# Designing a minibinder for an SCP2 domain-containing protein

The target was an SCP2 domain-containing protein from Ectobacillus.

Target sequence: MISLLQSFAMHAQGQEHLKPLLPKQERAVSFRFGGESCTIRLSQQGITVSEGEESVEVVTVQQEEDLQKLLAGAVRMQPLLRRKGMVYTGTYRTLLLLESLFYVSQPLEQGA

Starting binder sequence: GNESYELEAPTPEEIKKAKKEQKKTLKKVHKKFQKKILKKLKKLEKAKKKKKEKAKKAKKKEIKKAKKILKKIADLIRSFARA

Backbone model:
Amino acid sequence: MISLLQSFAMHAQGQEHLKPLLPKQERAVSFRFGGESCTIRLSQQGITVSEGEESVEVVTVQQEEDLQKLLAGAVRMQPLLRRKGMVYTGTYRTLLLLESLFYVSQPLEQGA
Amino acid sequence: GNESYELEAPTPEEIKKAKKEQKKTLKKVHKKFQKKILKKLKKLEKAKKKKKEKAKKAKKKEIKKAKKILKKIADLIRSFARA
């Protein structure tokens, strides 16, 4: 799980069109999958990922495949929440931020 | 186990405000992406003058990728504009 988020963070930081989505004041969101937790931090200064649950705003991932699809921009976050593929606790504003960020990011191309 | 968590129950006014603000932000994302694509296309156009066939193929590929992202941005904007 953490490697997927770290790869997204590294790739997304290079995408200038995403900068308007990034908040001036850092916003942290934690992700849970299985027994693992990590925290993604979003700001104008960058996107970082650390191990552990360090935010009260939490996304609980039921299937790793759904996280992969979300981070690739293949699905929007709100449909995943409605069908219980993910569970989110936090503010509506952060939900919109996460959904927009993941969905409009260009996916990482797998080069040979 | 975890039952599905409900989002913090925002008022209808909070929902409208958040969607309006996100829509404004996504319009800025759209403008920045258009600028990025114009830069890439200009670079590919210069390469096209030197190696016509390869540059034409690269240009078509970049346009296809850009259309996909532009559609995704537009879809979010429309989604947040609906009552």

All structures and outcomes here were predicted by computer, and none was verified experimentally.

## Trial 1: Gln22 to Arg, Val29 to Phe

With these replacements in its first helix, the binder ranked worse than the starting design, which remained the parent. Neither version could be placed reliably on the target, so no contact explained the difference.

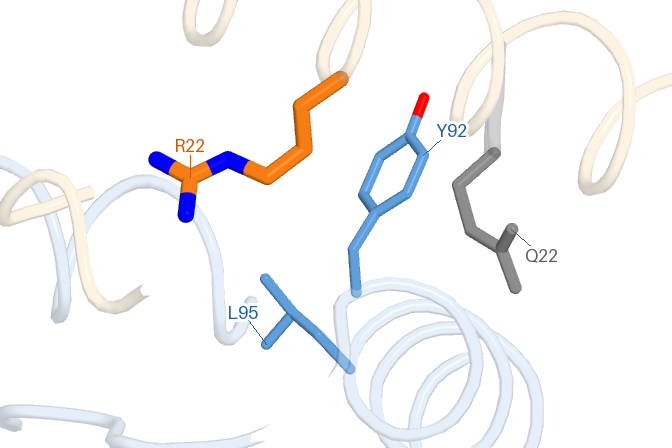
Gln22 to Arg near target Tyr92 and Leu95, with the old binder laid onto the new pose (old side chain gray, new orange, target residues blue). The close-ups each come from a single predicted structure, whose polar contacts are dashed; the discussion ignores those that don't recur across predictions.

## Trial 2: Glu21 to Asp, Lys40 to Met

This pair came out far ahead in the prediction and was carried forward. The binder now took a defined position, with Asp21 in its first helix forming a salt bridge to target Arg93. Binder Met40 made no lasting contact. The short acidic side chain may have helped anchor the helix, although neither replacement was tested alone.

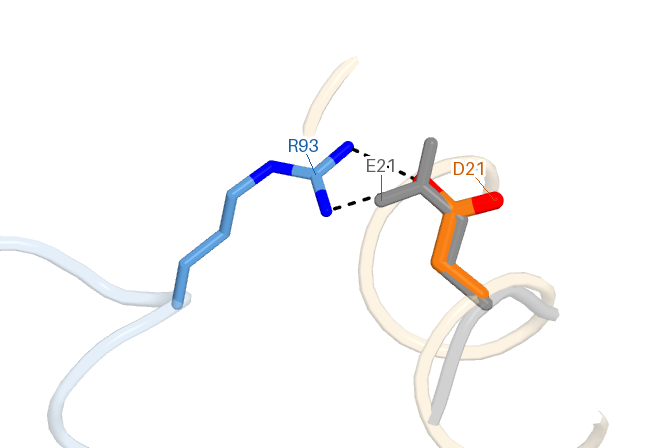
Glu21 to Asp, with target Arg93.

## Trial 3: Ile15 to Val, Lys72 to Arg

The variant underperformed in silico, and the parent stood. Binder Val15 lay against target Tyr92, as isoleucine had. In the binder's second helix, Arg72 kept lysine's hydrogen bond to the target's Gly73 backbone and its contact with Tyr103, and also leaned on Gly73. The smaller valine may have covered the tyrosine ring less well, but the contacts showed no clear loss.

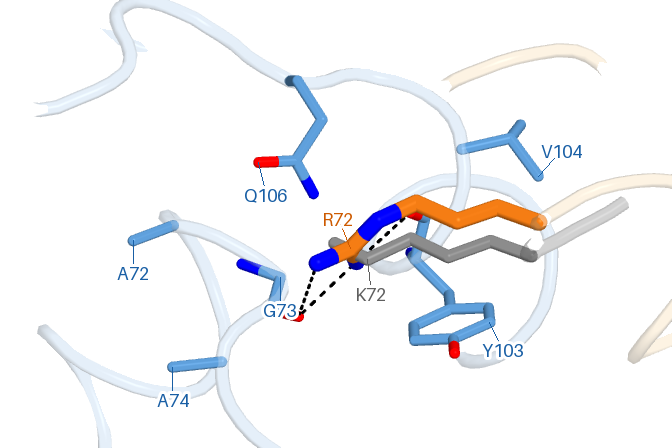
Lys72 to Arg, with target Gly73, Tyr103 and Gln106.

## Trial 4: Ser4 to Gly, Phe33 to Leu, Lys72 to Arg

Superior by the score, this triple replacement became the parent. Binder Arg72 retained lysine's contacts and added hydrogen bonds to target Gln106 and the Tyr103 backbone, a natural role for a guanidinium group with its several donors.

Binder Leu33 still met target His17 but lacked phenylalanine's contact with Gln106, while Gly4 gave up serine's faint contacts. Binder Lys36 lost its hydrogen bond to target Gln106 and joined binder Ala66 and Ile69 against target Leu108. Arg72 had also appeared in the preceding, poorer variant, so the credit belonged to the combination.

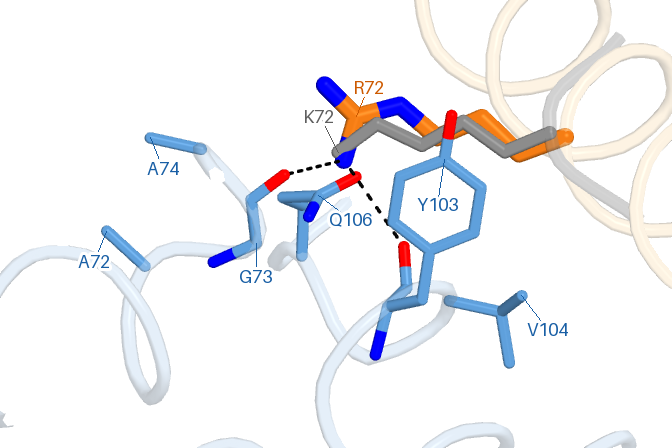
Lys72 to Arg, shown with target Gly73, Tyr103, Val104 and Gln106.

## Trial 5: Tyr5 to Phe, Asp21 to Ser, Leu33 to Glu

These replacements ranked far worse than the parent and were dropped. Binder Ser21 lost the salt bridge to target Arg93, and Glu33 only grazed target His17, where leucine had rested. In the binder's N-terminal loop, residue 5 moved from target Thr91 to Tyr88, Tyr92 and Leu95. The first helix also lost contacts with target Pro20, suggesting that removing a charge pair and a nonpolar contact together had unsettled it.

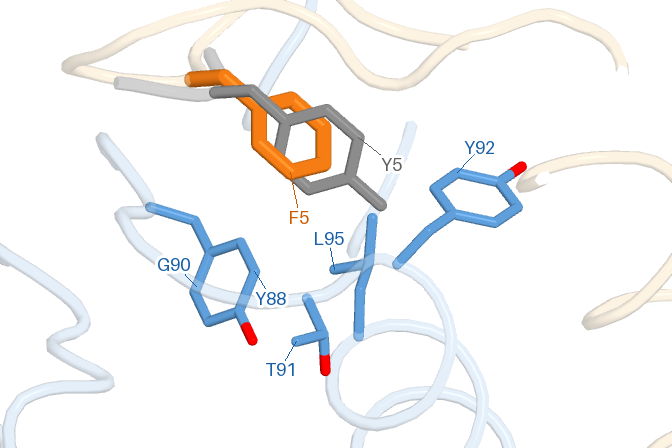
Tyr5 to Phe, with target Tyr88, Thr91, Tyr92 and Leu95.

## Trial 6: Glu6 to His, Arg72 to Tyr

The prediction put this variant far behind the parent. Binder residue 6 had no stable partner in either form. Binder Tyr72 lay against target Tyr103 and Gln106 but made none of arginine's hydrogen bonds, and contacts with target Leu108 disappeared elsewhere. An aromatic ring was probably a poor substitute for a flexible donor that could reach the target's backbone.

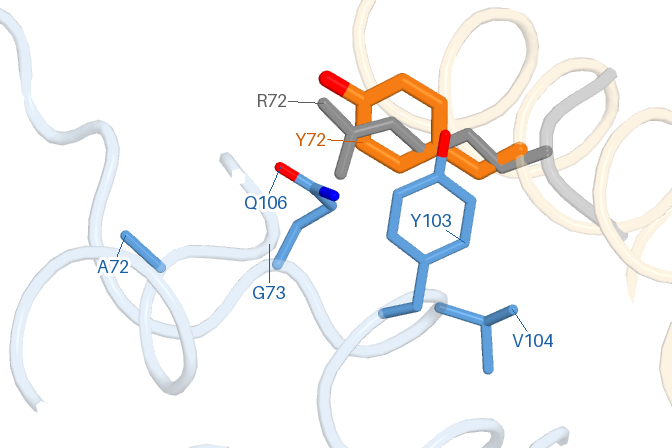
Arg72 to Tyr, with target Gly73, Tyr103 and Gln106.

## Trial 7: Glu3 to Asp, Leu76 to Gln

The pair was inferior by the score and was not kept. Neither acid at binder position 3 engaged the target. Binder Leu76 had nestled among target Arg76, Ser100 and Tyr103, whereas glutamine left Tyr103 and hydrogen-bonded to Arg76 and Glu99. A polar group must shed water to make such bonds, so they may not have repaid the lost nonpolar contact.

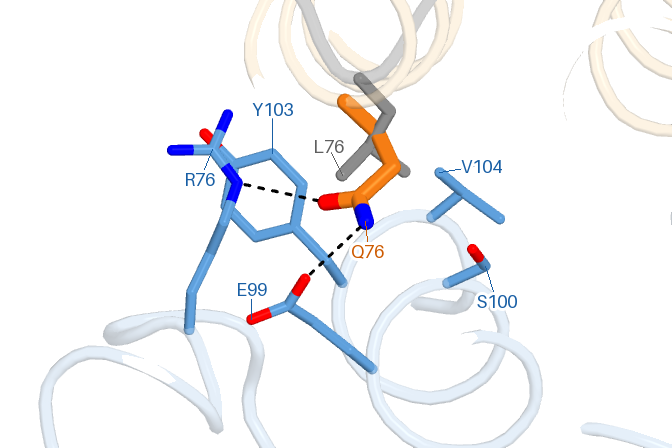
Leu76 to Gln, with target Arg76, Glu99, Ser100 and Tyr103.

## Trial 8: Ala18 to Phe, Leu76 to Ala

In silico, this design underperformed the parent by a wide margin. Binder Phe18 touched target Tyr92 and Arg93, as alanine had, but the nearby salt bridge from binder Asp21 was lost. Binder Ala76 reached only target Tyr103, giving up Arg76 and Ser100. Crowding at one site, a gap at the other, or both could have been responsible.

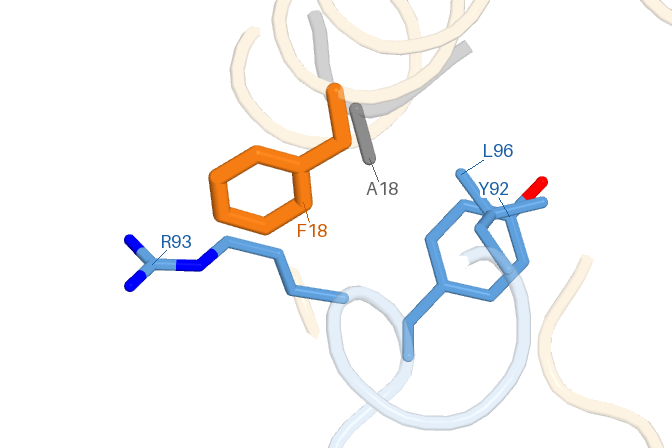
Ala18 to Phe, with target Tyr92, Arg93 and Leu96.

## Trial 9: Leu33 to Ile, Ile69 to Leu

Exchanging these isomers gave a design that ranked far worse, leaving the parent in place. Both binder residues kept their partners, with Ile33 adding target Leu108 and Leu69 adding target His17. Binder Glu62 gained a hydrogen bond to the backbone of target Glu109, but their negative charges also came close. That repulsion or the altered side-chain branching may have mattered; the contacts did not account for so large a drop.

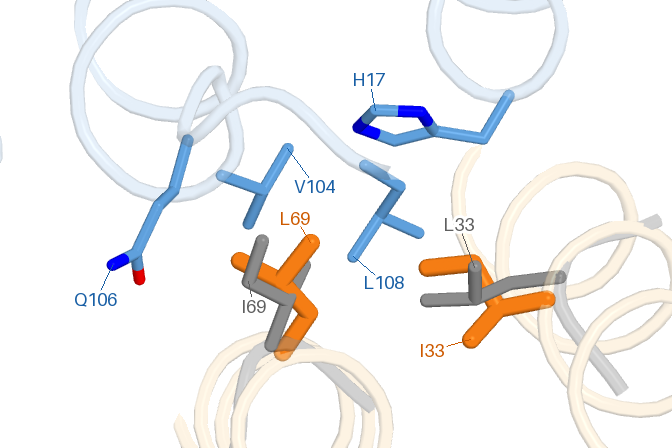
Ile69 to Leu and Leu33 to Ile, with target His17, Val104, Gln106 and Leu108.

## Trial 10: Tyr5 to Phe, Leu33 to Gln

This combination came out behind in the prediction and was set aside. Binder Gln33 stayed against target His17 and added a hydrogen bond to it, while binder residue 5 shifted from target Thr91 to Tyr88. Contacts with target Leu108 were lost. As in trial 5, a polar residue at position 33 accompanied Phe5, so their effects could not be separated.

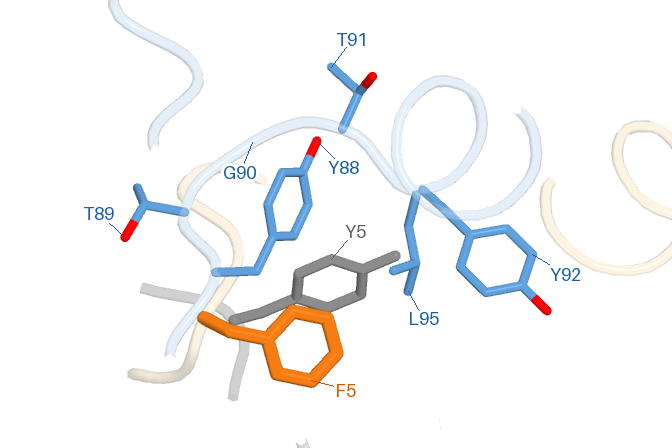
Tyr5 to Phe, with target Tyr88 through Tyr92 and Leu95.

## Trial 11: Glu3 to Asn, Lys65 to Ala

Together these replacements outperformed the parent in silico, and both were carried forward. Binder Asn3 settled against target Arg82, whereas glutamate had found no regular partner. Binder Lys65 had rested on target Leu108, but alanine merely brushed Gln106. Binder Lys36, Ala66 and Ile69 also left target Leu108, which suggested that this patch was dispensable. A better-seated loop was one possible source of the gain.

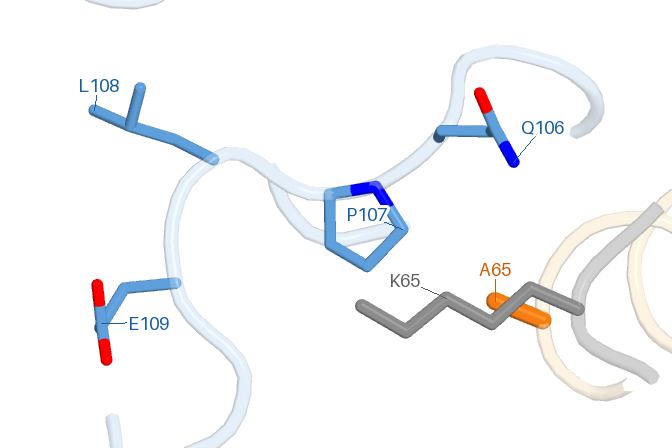
Lys65 to Ala, with target Gln106 through Glu109.

## Trial 12: Glu6 to Phe, Ala65 to Ser

The variant ranked about level with the new parent and was not adopted. In that parent, binder Glu6 shared a backbone hydrogen bond with target Tyr88; phenylalanine lost it and only skimmed target Gly90. Binder Ser65, like alanine, scarcely reached target Gln106. Both positions appeared tolerant of these changes.

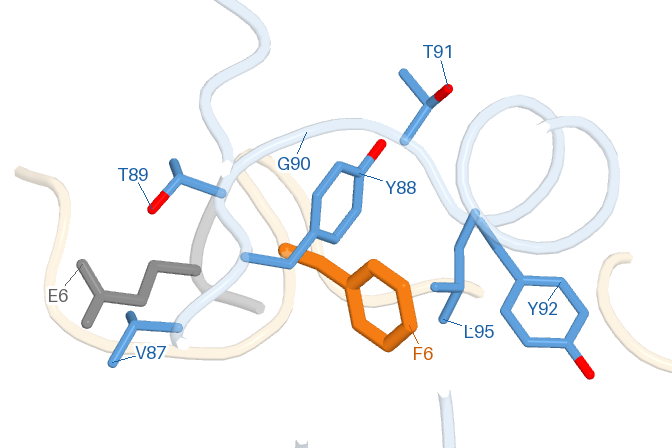
Glu6 to Phe, with target Tyr88, Gly90 and their neighbors.

## Trial 13: Glu6 to Lys, Leu26 to Val, Val29 to Ala

By the score, this design was far inferior to the parent. Binder Val29 had spanned target His17, Pro20 and Leu21, but alanine reached only Leu21, and binder Thr25 also lost touch with Pro20. Binder Val26 met target Leu21 more fully than leucine had. Binder Lys6 lost the backbone bond to target Tyr88, but that loss had been tolerated in trial 12, making the thinner nonpolar cover around Pro20 a likelier cause.

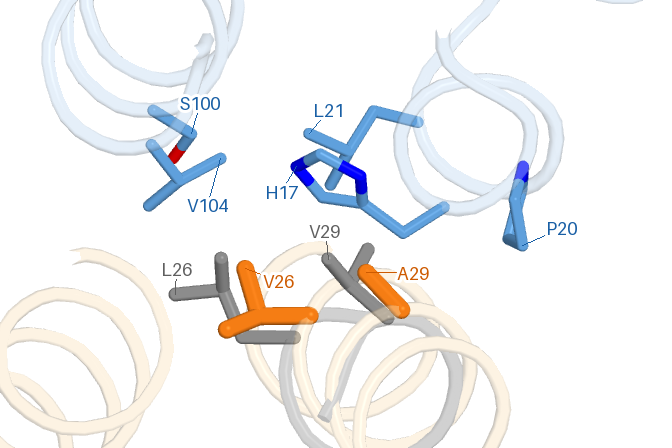
Val29 to Ala and Leu26 to Val, with target His17, Pro20 and Leu21.

## Trial 14: Gly1 to Asn, Asp75 to Glu

The prediction was essentially unchanged by this pair, so the parent was retained. Binder residue 1 remained without a partner. Binder Glu75 lay against target Tyr103 and hydrogen-bonded to it, where the shorter aspartate had made only glancing contact. The added bond brought no evident benefit, perhaps because water could satisfy the same groups.

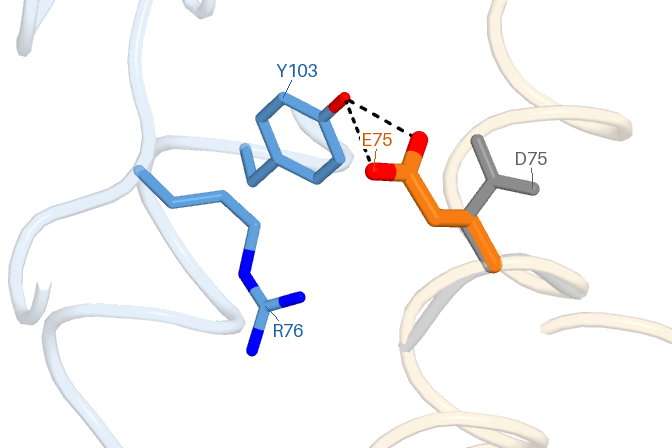
Asp75 to Glu, with target Arg76 and Tyr103.

## Trial 15: Lys19 to Ile, Gln22 to Phe

These two hydrophobic replacements ranked far worse and were discarded. Binder Ile19 kept lysine's contact with target Tyr92. Binder Gln22 had touched target Leu96 and hydrogen-bonded to Ser100; phenylalanine spread across Leu21, Arg93, Leu96 and Leu97 but could not make that bond. Binder Ala18 also parted from target Arg93, hinting that the bulky ring had shifted the helix.

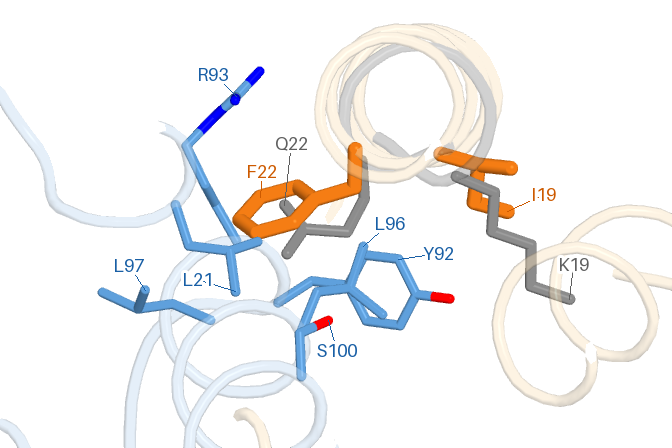
Gln22 to Phe and Lys19 to Ile, with target Leu21, Tyr92, Leu96 and Ser100.

## Trial 16: Lys17 to Glu, Ala18 to Arg, Leu76 to Ile

This set underperformed the parent in silico. Binder Glu17 removed a positive charge from beside target Arg93, but Arg18 introduced another, and binder Asp21 lost its salt bridge. Binder Ile76 kept target Ser100 and Tyr103 while losing Arg76. Since both phenylalanine and arginine at position 18 coincided with a broken bridge, bulk there may have mattered in addition to charge.

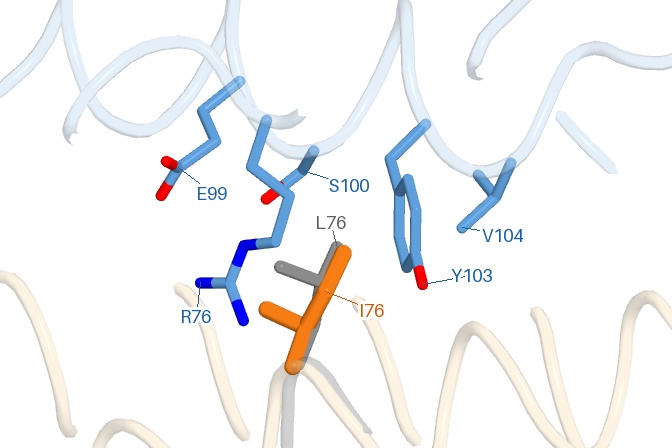
Leu76 to Ile, with target Arg76, Ser100 and Tyr103.

## Trial 17: Ala18 to Val, Ala74 to Val

With two added valines, the design came out about even in the prediction, and the parent stayed. Binder Val18 preserved the contacts with target Tyr92 and Arg93 and added Leu96, while binder residue 74 remained out of contact. Position 18 apparently had room for a modest enlargement.

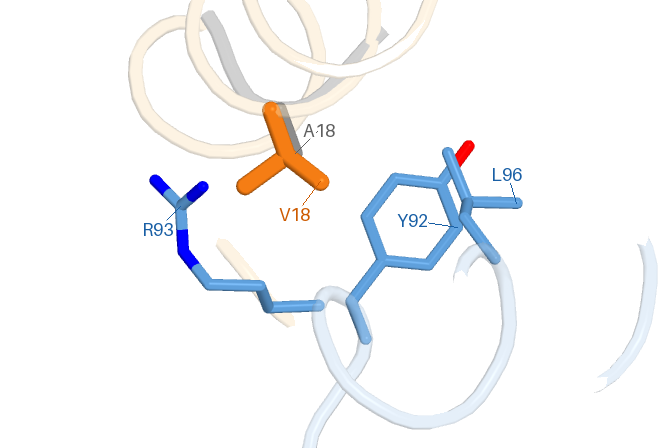
Ala18 to Val, with target Tyr92, Arg93 and Leu96.

## The final design and what the target favors

The best design came from trial 11 and ranked far better than the start, with a confidently predicted interface. It carried Glu3 to Asn, Ser4 to Gly, Glu21 to Asp, Phe33 to Leu, Lys40 to Met, Lys65 to Ala and Lys72 to Arg.

Final binder sequence: GNNGYELEAPTPEEIKKAKKDQKKTLKKVHKKLQKKILKMLKKLEKAKKKKKEKAKKAKKKEIKAAKKILKRIADLIRSFARA

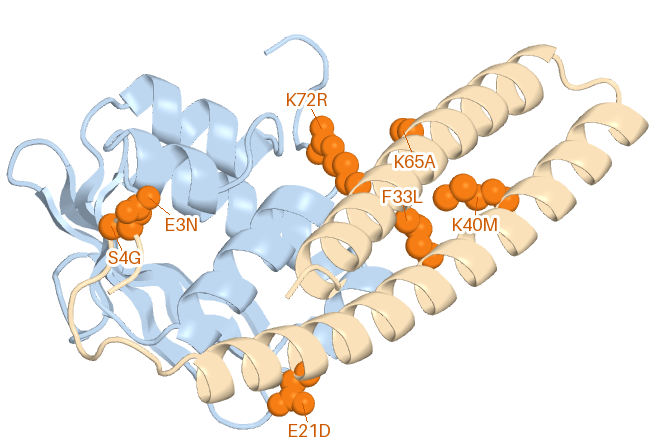
The final complex, with the target pale blue, the binder pale orange and side chains that differ from the start as orange spheres.

The predictions favored a binder whose N-terminal loop paired its backbone with target Tyr88 and whose two helices combined nonpolar contacts with a few well-placed polar ones. Because replacements always came in groups, preferences at single positions remained inferences.

In the binder's first helix, the favored pattern was Asp21 opposite target Arg93, a small residue at 18 beside target Tyr92, and Gln22 bonded to target Ser100. Medium-sized nonpolar side chains, Val29 and Leu33, covered the target's His17, Pro20 and Leu21 patch. In the second helix, the predictions favored Ile69 against target Val104, a long donor such as Arg72 for the target backbone at Gly73 and Tyr103, and Leu76 among target Arg76, Ser100 and Tyr103.

They disfavored designs that broke the salt bridge, put bulky residues at binder positions 18 or 22, shrank 29 or 76, made 33 or 76 polar, swapped the isomers at 33 and 69, or placed tyrosine at 72. Extra contacts alone were no assurance of better predicted binding.